# Designing a minibinder for a Thermus DUF429 protein

The target is a DUF429 domain-containing protein from Thermus, possibly a single domain of it.

Target sequence: MVRMGVDPGAWISAVAVVRVEREEAEILHAEMVPNELLSSRVADLVEAHGVEEAVIERPSKGPWKRGVSKEHLKVLKAVGDEVEKVLEERGVSVKRPLPSRADAWYGEGSPGWRQRLTGLLRPSEEDVRAVLRGLARRKALKGPVPRTKHLVDAVGMTLV

Its site combines an exposed Trp11, nonpolar residues including Ile12, Met32, Pro34 and Leu37, and loops around Gly67 and Thr148. The binder is helical and 63 residues long.

Starting binder: MDEEEFVAEFLRLARSSERGRERLRGMSPRDREELIRDLRDLYEEGQAGYLARLIAIFIRDDD

A model of the two together, with the target as the first chain:
């Protein structure tokens, strides 16, 4: 299955395309894309790789986003919504997970994608990166693993 | 150009425009930190060629 992961940003968003199989995955594309180009670039990547499913992070106003303005969060939501529209118009199935969910701490409600990926209650950026590096060491994740947070997150979303 | 110079160049170009200065002033400190992180990520991924496009968008008077 070919999945696209999208981590919206206020000006630049991360896009990854990953082939995901039962026991291994391969990074086919990873790119930071200016938002002005995002819709056209996403459409091109769907066509080029035969993307079947996408995962687009929903904005979260948790402890890690303290100090980020409401306007900033509104932009993140709008970017994700527009990408979702482009993908759905092309028959791509879209999921919109939160990165982490506070209610998952009490065993109620669905965990966020970072929690599902790492198995941790409060996963950090480093925890996600460590999972990807571990998969790469075991040859379960092929292709160049990105070093930067947003691309690491975009790849990580495709794996859950 | 190194990573620090790349970020500084974006900010210099943004400040050269009234619209860019207005946008920078409207950002919370955390919003500005997020922008700077995104610029660093762009550079570290070898995509510094997007600088001209990003600044054109950042200073565009389209509101």
């Amino acid at each position: 299955m070919v999945r696209m992961g999208v981590d919206p940003g206020a000006w630049i968003s991360a896009v990854a395309v990953v082939r995901v199989e039962r026991e291994e995955a391969e990074i086919l594309h990873a790119e930071m894309v200016p938002n002005e180009l995002l819709s056209s670039r996403v459409a091109d990547l769907v066509e080029a790789h035969g993307v079947e499913e996408a995962v687009i992070e929903r904005p979260s106003k948790g402890p890690w986003k303290r100090g980020v303005s409401k306007e900033h969060l509104k932009v993140l939501k709008a970017v994700g919504d527009e990408v979702e529209k482009v993908l759905e118009e092309r028959g791509v199935s879209v999921k919109r997970p939160l990165p982490s969910r506070a209610d998952a701490w009490y065993g109620e409600g669905s965990p966020g994608w970072r929690q599902r990926l790492t198995g941790l209650l409060r996963p950090s950026e480093e925890d996600v990166r460590a999972v990807l590096r571990g998969l790469a060491r075991r040859k379960a994740l092929k292709g160049p693993v990105p070093r930067t947070k947003h691309l690491v997150d975009a790849v990580g979303m495709t794996l859950v | 150009m190194d990573e620090e110079e790349f970020v500084a160049e974006f900010l210099r170009l943004a400040r050269s425009s009234e619209r860019g200065r207005e946008r920078l002033r409207g950002m919370s400190p955390r919003d500005r930190e997020e922008l700077i992180r995104d610029l660093r990520d762009l550079y570290e991924e070898g995509q510094a060629g997007y600088l001209a496009r990003l600044i054109a968008i950042f200073i565009r008077d389209d509101d």

Nothing here has been made or tested; all structures and binding effects are computed. Each variant carries one binder substitution and is compared with the current lead, the best design up to that point.

## Helix 4 and the preceding loop

How does Arg53Val change affinity for the target?

Prediction: It probably raises it, and the variant becomes the lead. Arginine at this helix 4 position rests against the target's Leu37, while valine reaches both Leu37 and Pro34. A compact hydrocarbon side chain seems to suit this nonpolar patch better than a long, charged one.

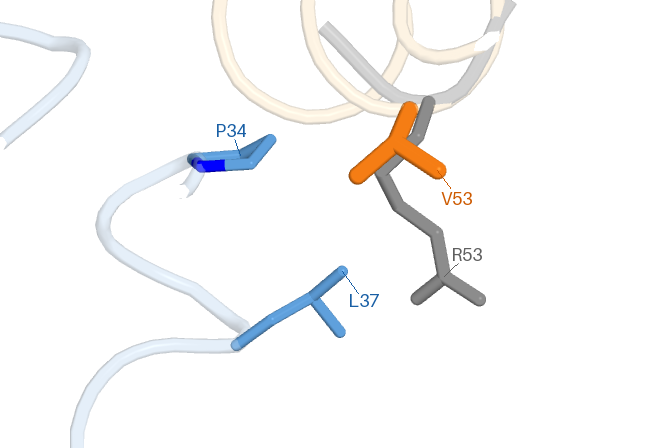
Arg53Val beside target Pro34 and Leu37, with the old side chain gray, the new one orange and target residues blue. These views use one predicted model apiece and draw its polar contacts as dashes; the text counts only contacts that most of the models share.

Gly46Asn: keep or toss, binding-wise?

Prediction: Toss; modelled binding worsens sharply. Neither residue in this loop holds a steady target contact, but the binder shifts. Its Ser28 and Arg30 lose hydrogen bonds to the target loop around Gly67, while its Arg19 and Arg23 gain salt bridges to target Glu36. The cost appears to come indirectly, through this displacement.

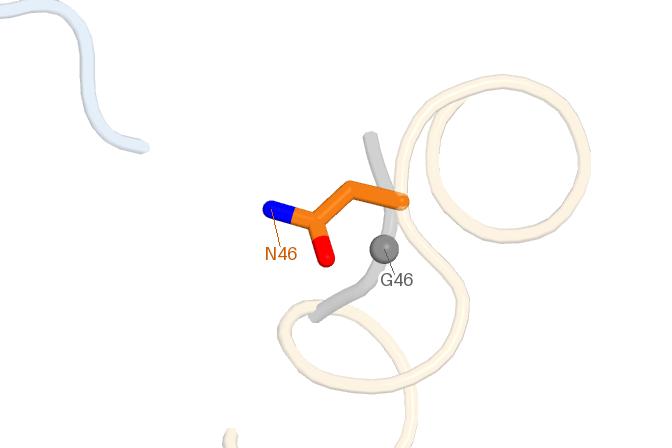
Gly46Asn, with no target residue near enough to draw.

## Along helices 2 and 3

What is the expected effect of Arg30Gly relative to the current lead?

Prediction: Binding likely improves, and the substitution is carried forward. Early in helix 3, arginine hydrogen-bonds to the backbone of target Trp64 and Arg66 and lies against Gly67 and Val68. Glycine trades these contacts for a backbone-to-backbone hydrogen bond with Gly67. Removing the side chain may let the two main chains meet more comfortably.

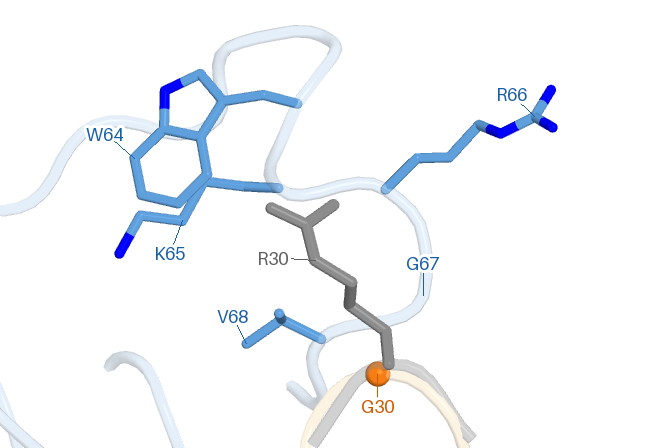
Arg30Gly beside the target stretch from Trp64 to Val68.

Imagine a binder that differs from the current lead only by Arg23Lys. How would its affinity compare?

Prediction: Lower than the lead's, so arginine stays. From helix 2, arginine leans on target Trp11; lysine only grazes it, and the binder's Ile57 also loses touch with that ring. Arginine's flat guanidinium group may suit an aromatic surface in a way that charge alone does not.

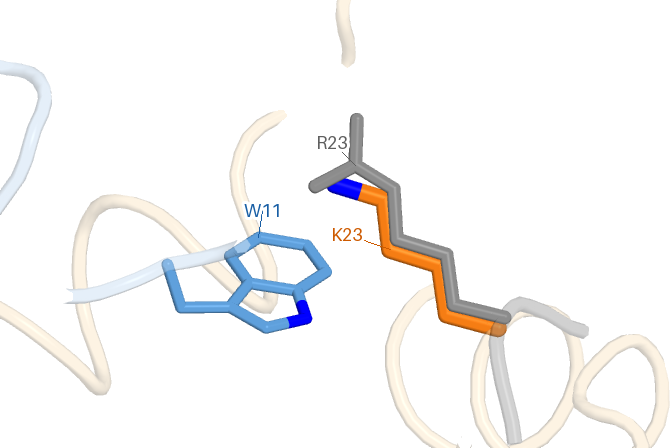
Arg23Lys beside target Trp11.

Is Leu42Phe a good or bad idea for binding?

Prediction: Bad; expected binding drops steeply, and the variant is set aside. Leucine in helix 3 sits against target Ile12. With phenylalanine, the binder has no reliable modelled placement, so new contacts cannot be described. The ring may be too bulky here.

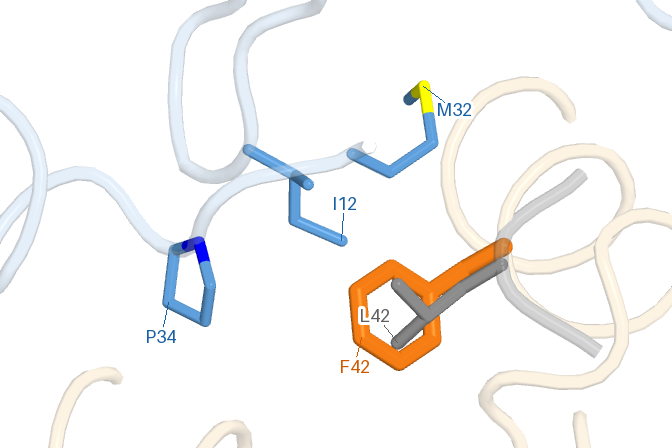
Leu42Phe near target Ile12, Met32 and Pro34.

What does Arg37Lys do to affinity?

Prediction: It probably leaves it about unchanged, and the lead stands. This helix 3 arginine forms a salt bridge with target Glu125 and touches Lys149, whereas lysine makes no lasting contact. The bridge apparently adds little, as is common for exposed charge pairs.

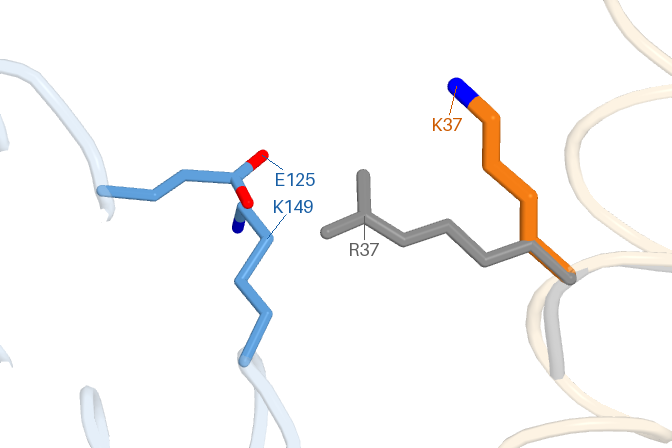
Arg37Lys near target Glu125 and Lys149.

Should Leu35Ile be kept or tossed?

Prediction: Tossed; computed binding is far worse. Both side chains reach target Trp11 from helix 3, and the binder's Asp31 even gains a hydrogen bond to target His72. These contacts do not explain the loss. Isoleucine branches closer to the backbone, which may disturb the helix or its packing.

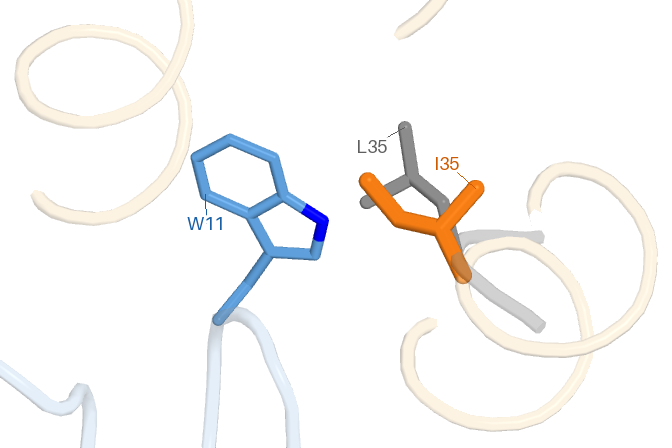
Leu35Ile beside target Trp11.

## The Trp11 face and its supporting helices

How is Ile57Ala expected to bind relative to the current lead?

Prediction: Likely much better, making it the new lead. Isoleucine in helix 4 presses on target Trp11 and Glu36, which alanine hardly reaches. The binder's Met27 also leaves Trp11, and its Glu45 loses a hydrogen bond to the backbone of target Arg147. Lost contacts do not account for the gain, though alanine may relieve crowding and favors helix formation.

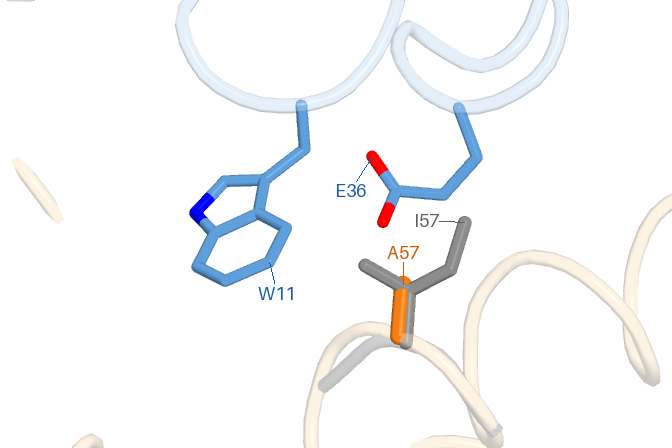
Ile57Ala beside target Trp11 and Glu36.

Suppose the only difference from the current lead is Glu3Pro. How would affinity compare?

Prediction: Far lower, so glutamate remains. It lies in helix 1 with no steady target contact, yet the proline variant cannot be placed on the target with confidence. Proline might disturb the start of the helix, but the contacts offer no explanation.

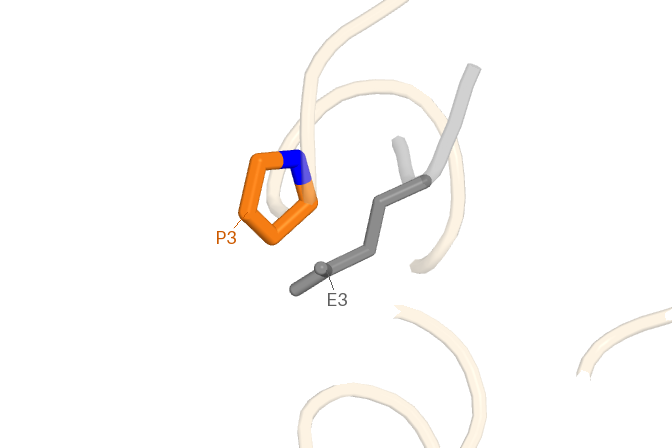
Glu3Pro, with no target residue close enough to show.

Now that the lead carries Ala57, is Leu42Phe a good or bad idea?

Prediction: Bad again; modelled binding falls heavily and leucine stays. Phenylalanine keeps leucine's contacts with target Ile12 and Met32 and adds Pro34. Other contacts appear, including a salt bridge from binder Glu44 to target Arg147, but the binder's Gln47 and Tyr50 both lose hold of target Glu31. Both results fit a ring too large to sit here without disturbing its neighbors.

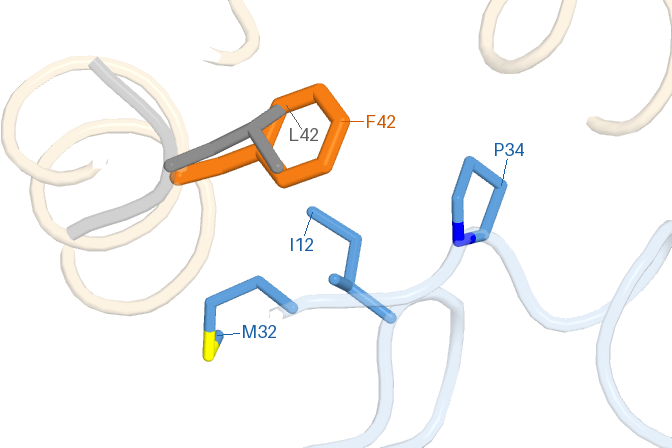
Leu42Phe against target Ile12, Met32 and Pro34.

How does Arg23Val affect affinity for the target?

Prediction: It probably lowers it, and the lead is unchanged. Valine still meets target Trp11, and the binder's Met27 regains contact there. Since lysine also falls short, neither positive charge nor nonpolar contact alone seems to replace arginine's long, flat-tipped side chain.

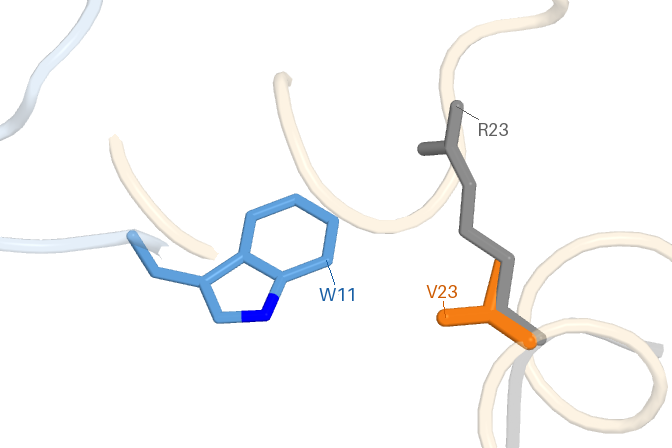
Arg23Val beside target Trp11.

Phe58Met: keep or toss?

Prediction: Either; expected binding is about the same, and phenylalanine is retained. Both residues touch target Trp11 from helix 4, and the binder's Met27 joins them in this variant. A flexible nonpolar side chain can apparently stand in for the ring.

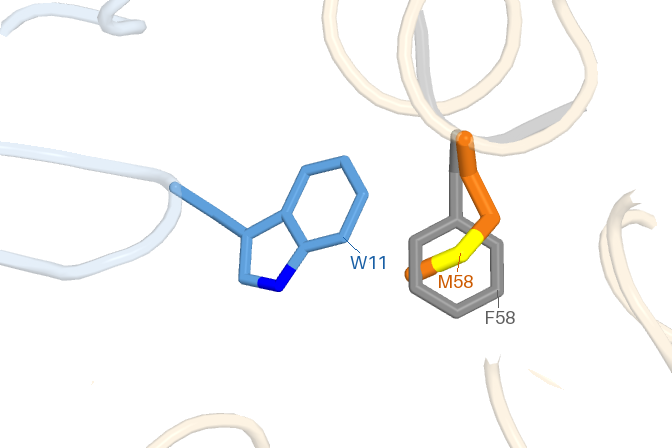
Phe58Met beside target Trp11.

## The edge near target Thr148

What binding outcome is expected for Glu45Asp against the current lead?

Prediction: Likely severely impaired, so it is dropped. Glutamate, late in helix 3, hydrogen-bonds to target Thr148 and nestles against Thr148 and Leu151. The aspartate variant has no dependable binding arrangement. With the same charge but one carbon fewer, it may lack the necessary reach.

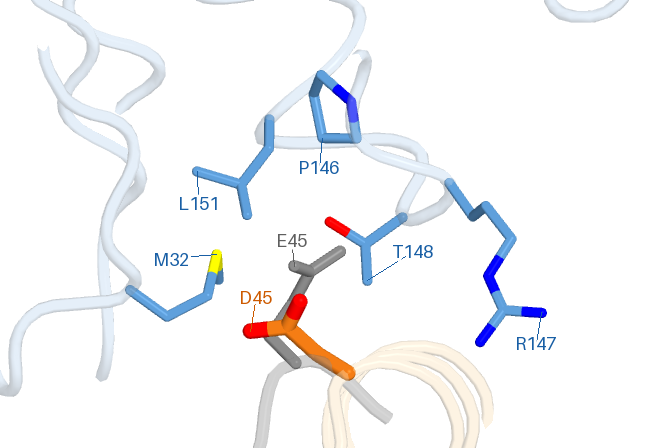
Glu45Asp near target Met32, Pro146, Arg147, Thr148 and Leu151.

Picture the current lead with only Glu44Ile added. How would its affinity compare?

Prediction: Roughly unchanged, and the lead stays. This helix 3 glutamate just brushes target Thr148. Isoleucine rests on both Arg147 and Thr148, and binder Glu45 regains its hydrogen bond to the Arg147 backbone. Extra contact along this polar rim seems to bring little benefit.

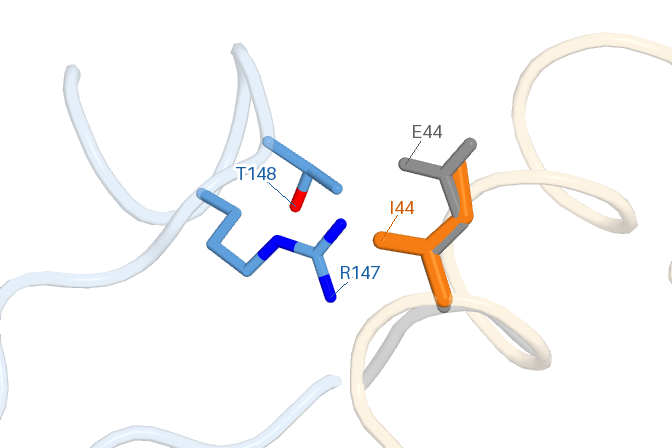
Glu44Ile beside target Arg147 and Thr148.

With Gly30 and Ala57 now in place, is Gly46Asn a good or bad idea?

Prediction: Neither; computed binding holds steady, and glycine is retained. Position 46 again makes no lasting target contact. Binder Glu45 gains the bond to target Arg147, while binder Arg37 and Leu42 lose touch with target Lys149 and Met32, respectively. The earlier penalty thus seems to depend on the surrounding design.

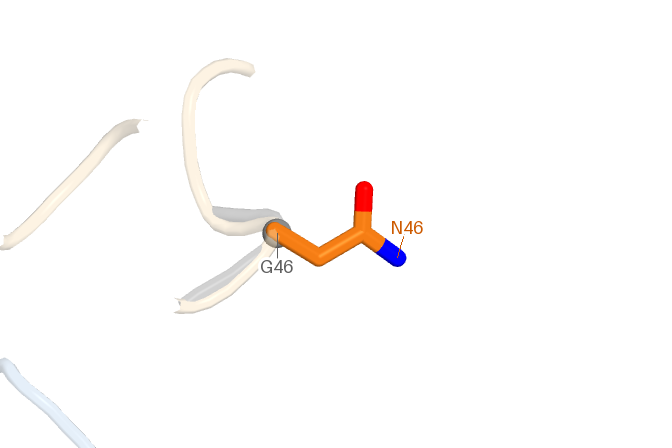
Gly46Asn, with no target residue within drawing distance.

## Helix 4 at target Trp11

How does Phe58Tyr change affinity for the target?

Prediction: It probably lowers it greatly, so phenylalanine stays. Tyrosine still touches target Trp11, and the binder's Phe10 and Ile59 now do too, suggesting local rearrangement. Because methionine is tolerated, the added hydroxyl may be too polar or protrude too far.

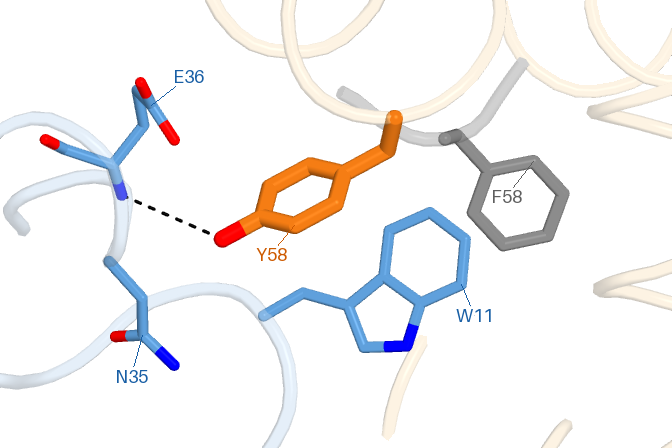
Phe58Tyr near target Trp11, Asn35 and Glu36.

## What this target wants

The best design combines Arg53Val, Arg30Gly and Ile57Ala. Its modelled interface is confident, and it is predicted to bind far better than the starting binder.

Final binder: MDEEEFVAEFLRLARSSERGRERLRGMSPGDREELIRDLRDLYEEGQAGYLAVLIAAFIRDDD

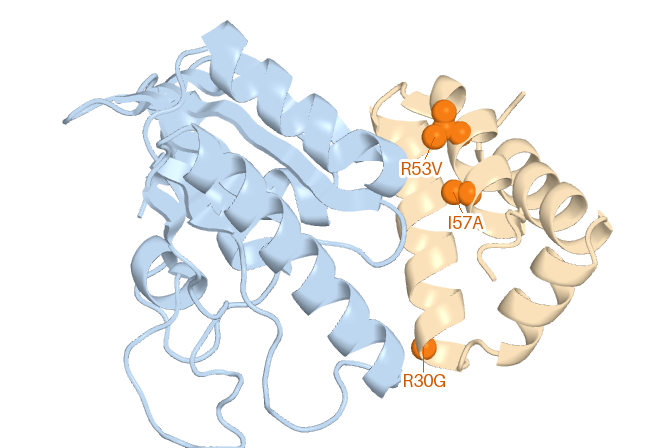
The final complex, with the target pale blue, the binder pale orange and side chains that differ from the start as orange spheres.

Around target Trp11, the predictions favor binder Arg23, Leu35, a nonpolar phenylalanine or methionine at 58, and a small alanine at 57. They favor Leu42 against target Ile12 and Met32, Val53 against Pro34 and Leu37, Gly30 beside the Gly67 loop, and the full length of Glu45 at Thr148.

Several binder residues also carry the modelled interface, though none is varied here. Ser28, Asp31 and Asp38 hydrogen-bond to target Gly67, Ser69 and His150, respectively. Gln47 and Tyr50 engage target Glu31 and Met32 between them, and Leu54 covers Ile12 and Pro34.

The predictions argue against lysine or valine at binder position 23, isoleucine at 35, phenylalanine at 42, aspartate at 45, tyrosine at 58 and proline at 3. Positions 37 and 44 look more forgiving, while asparagine at 46 depends on context. Overall, they favor side chains of well-matched size and shape over simply adding contacts.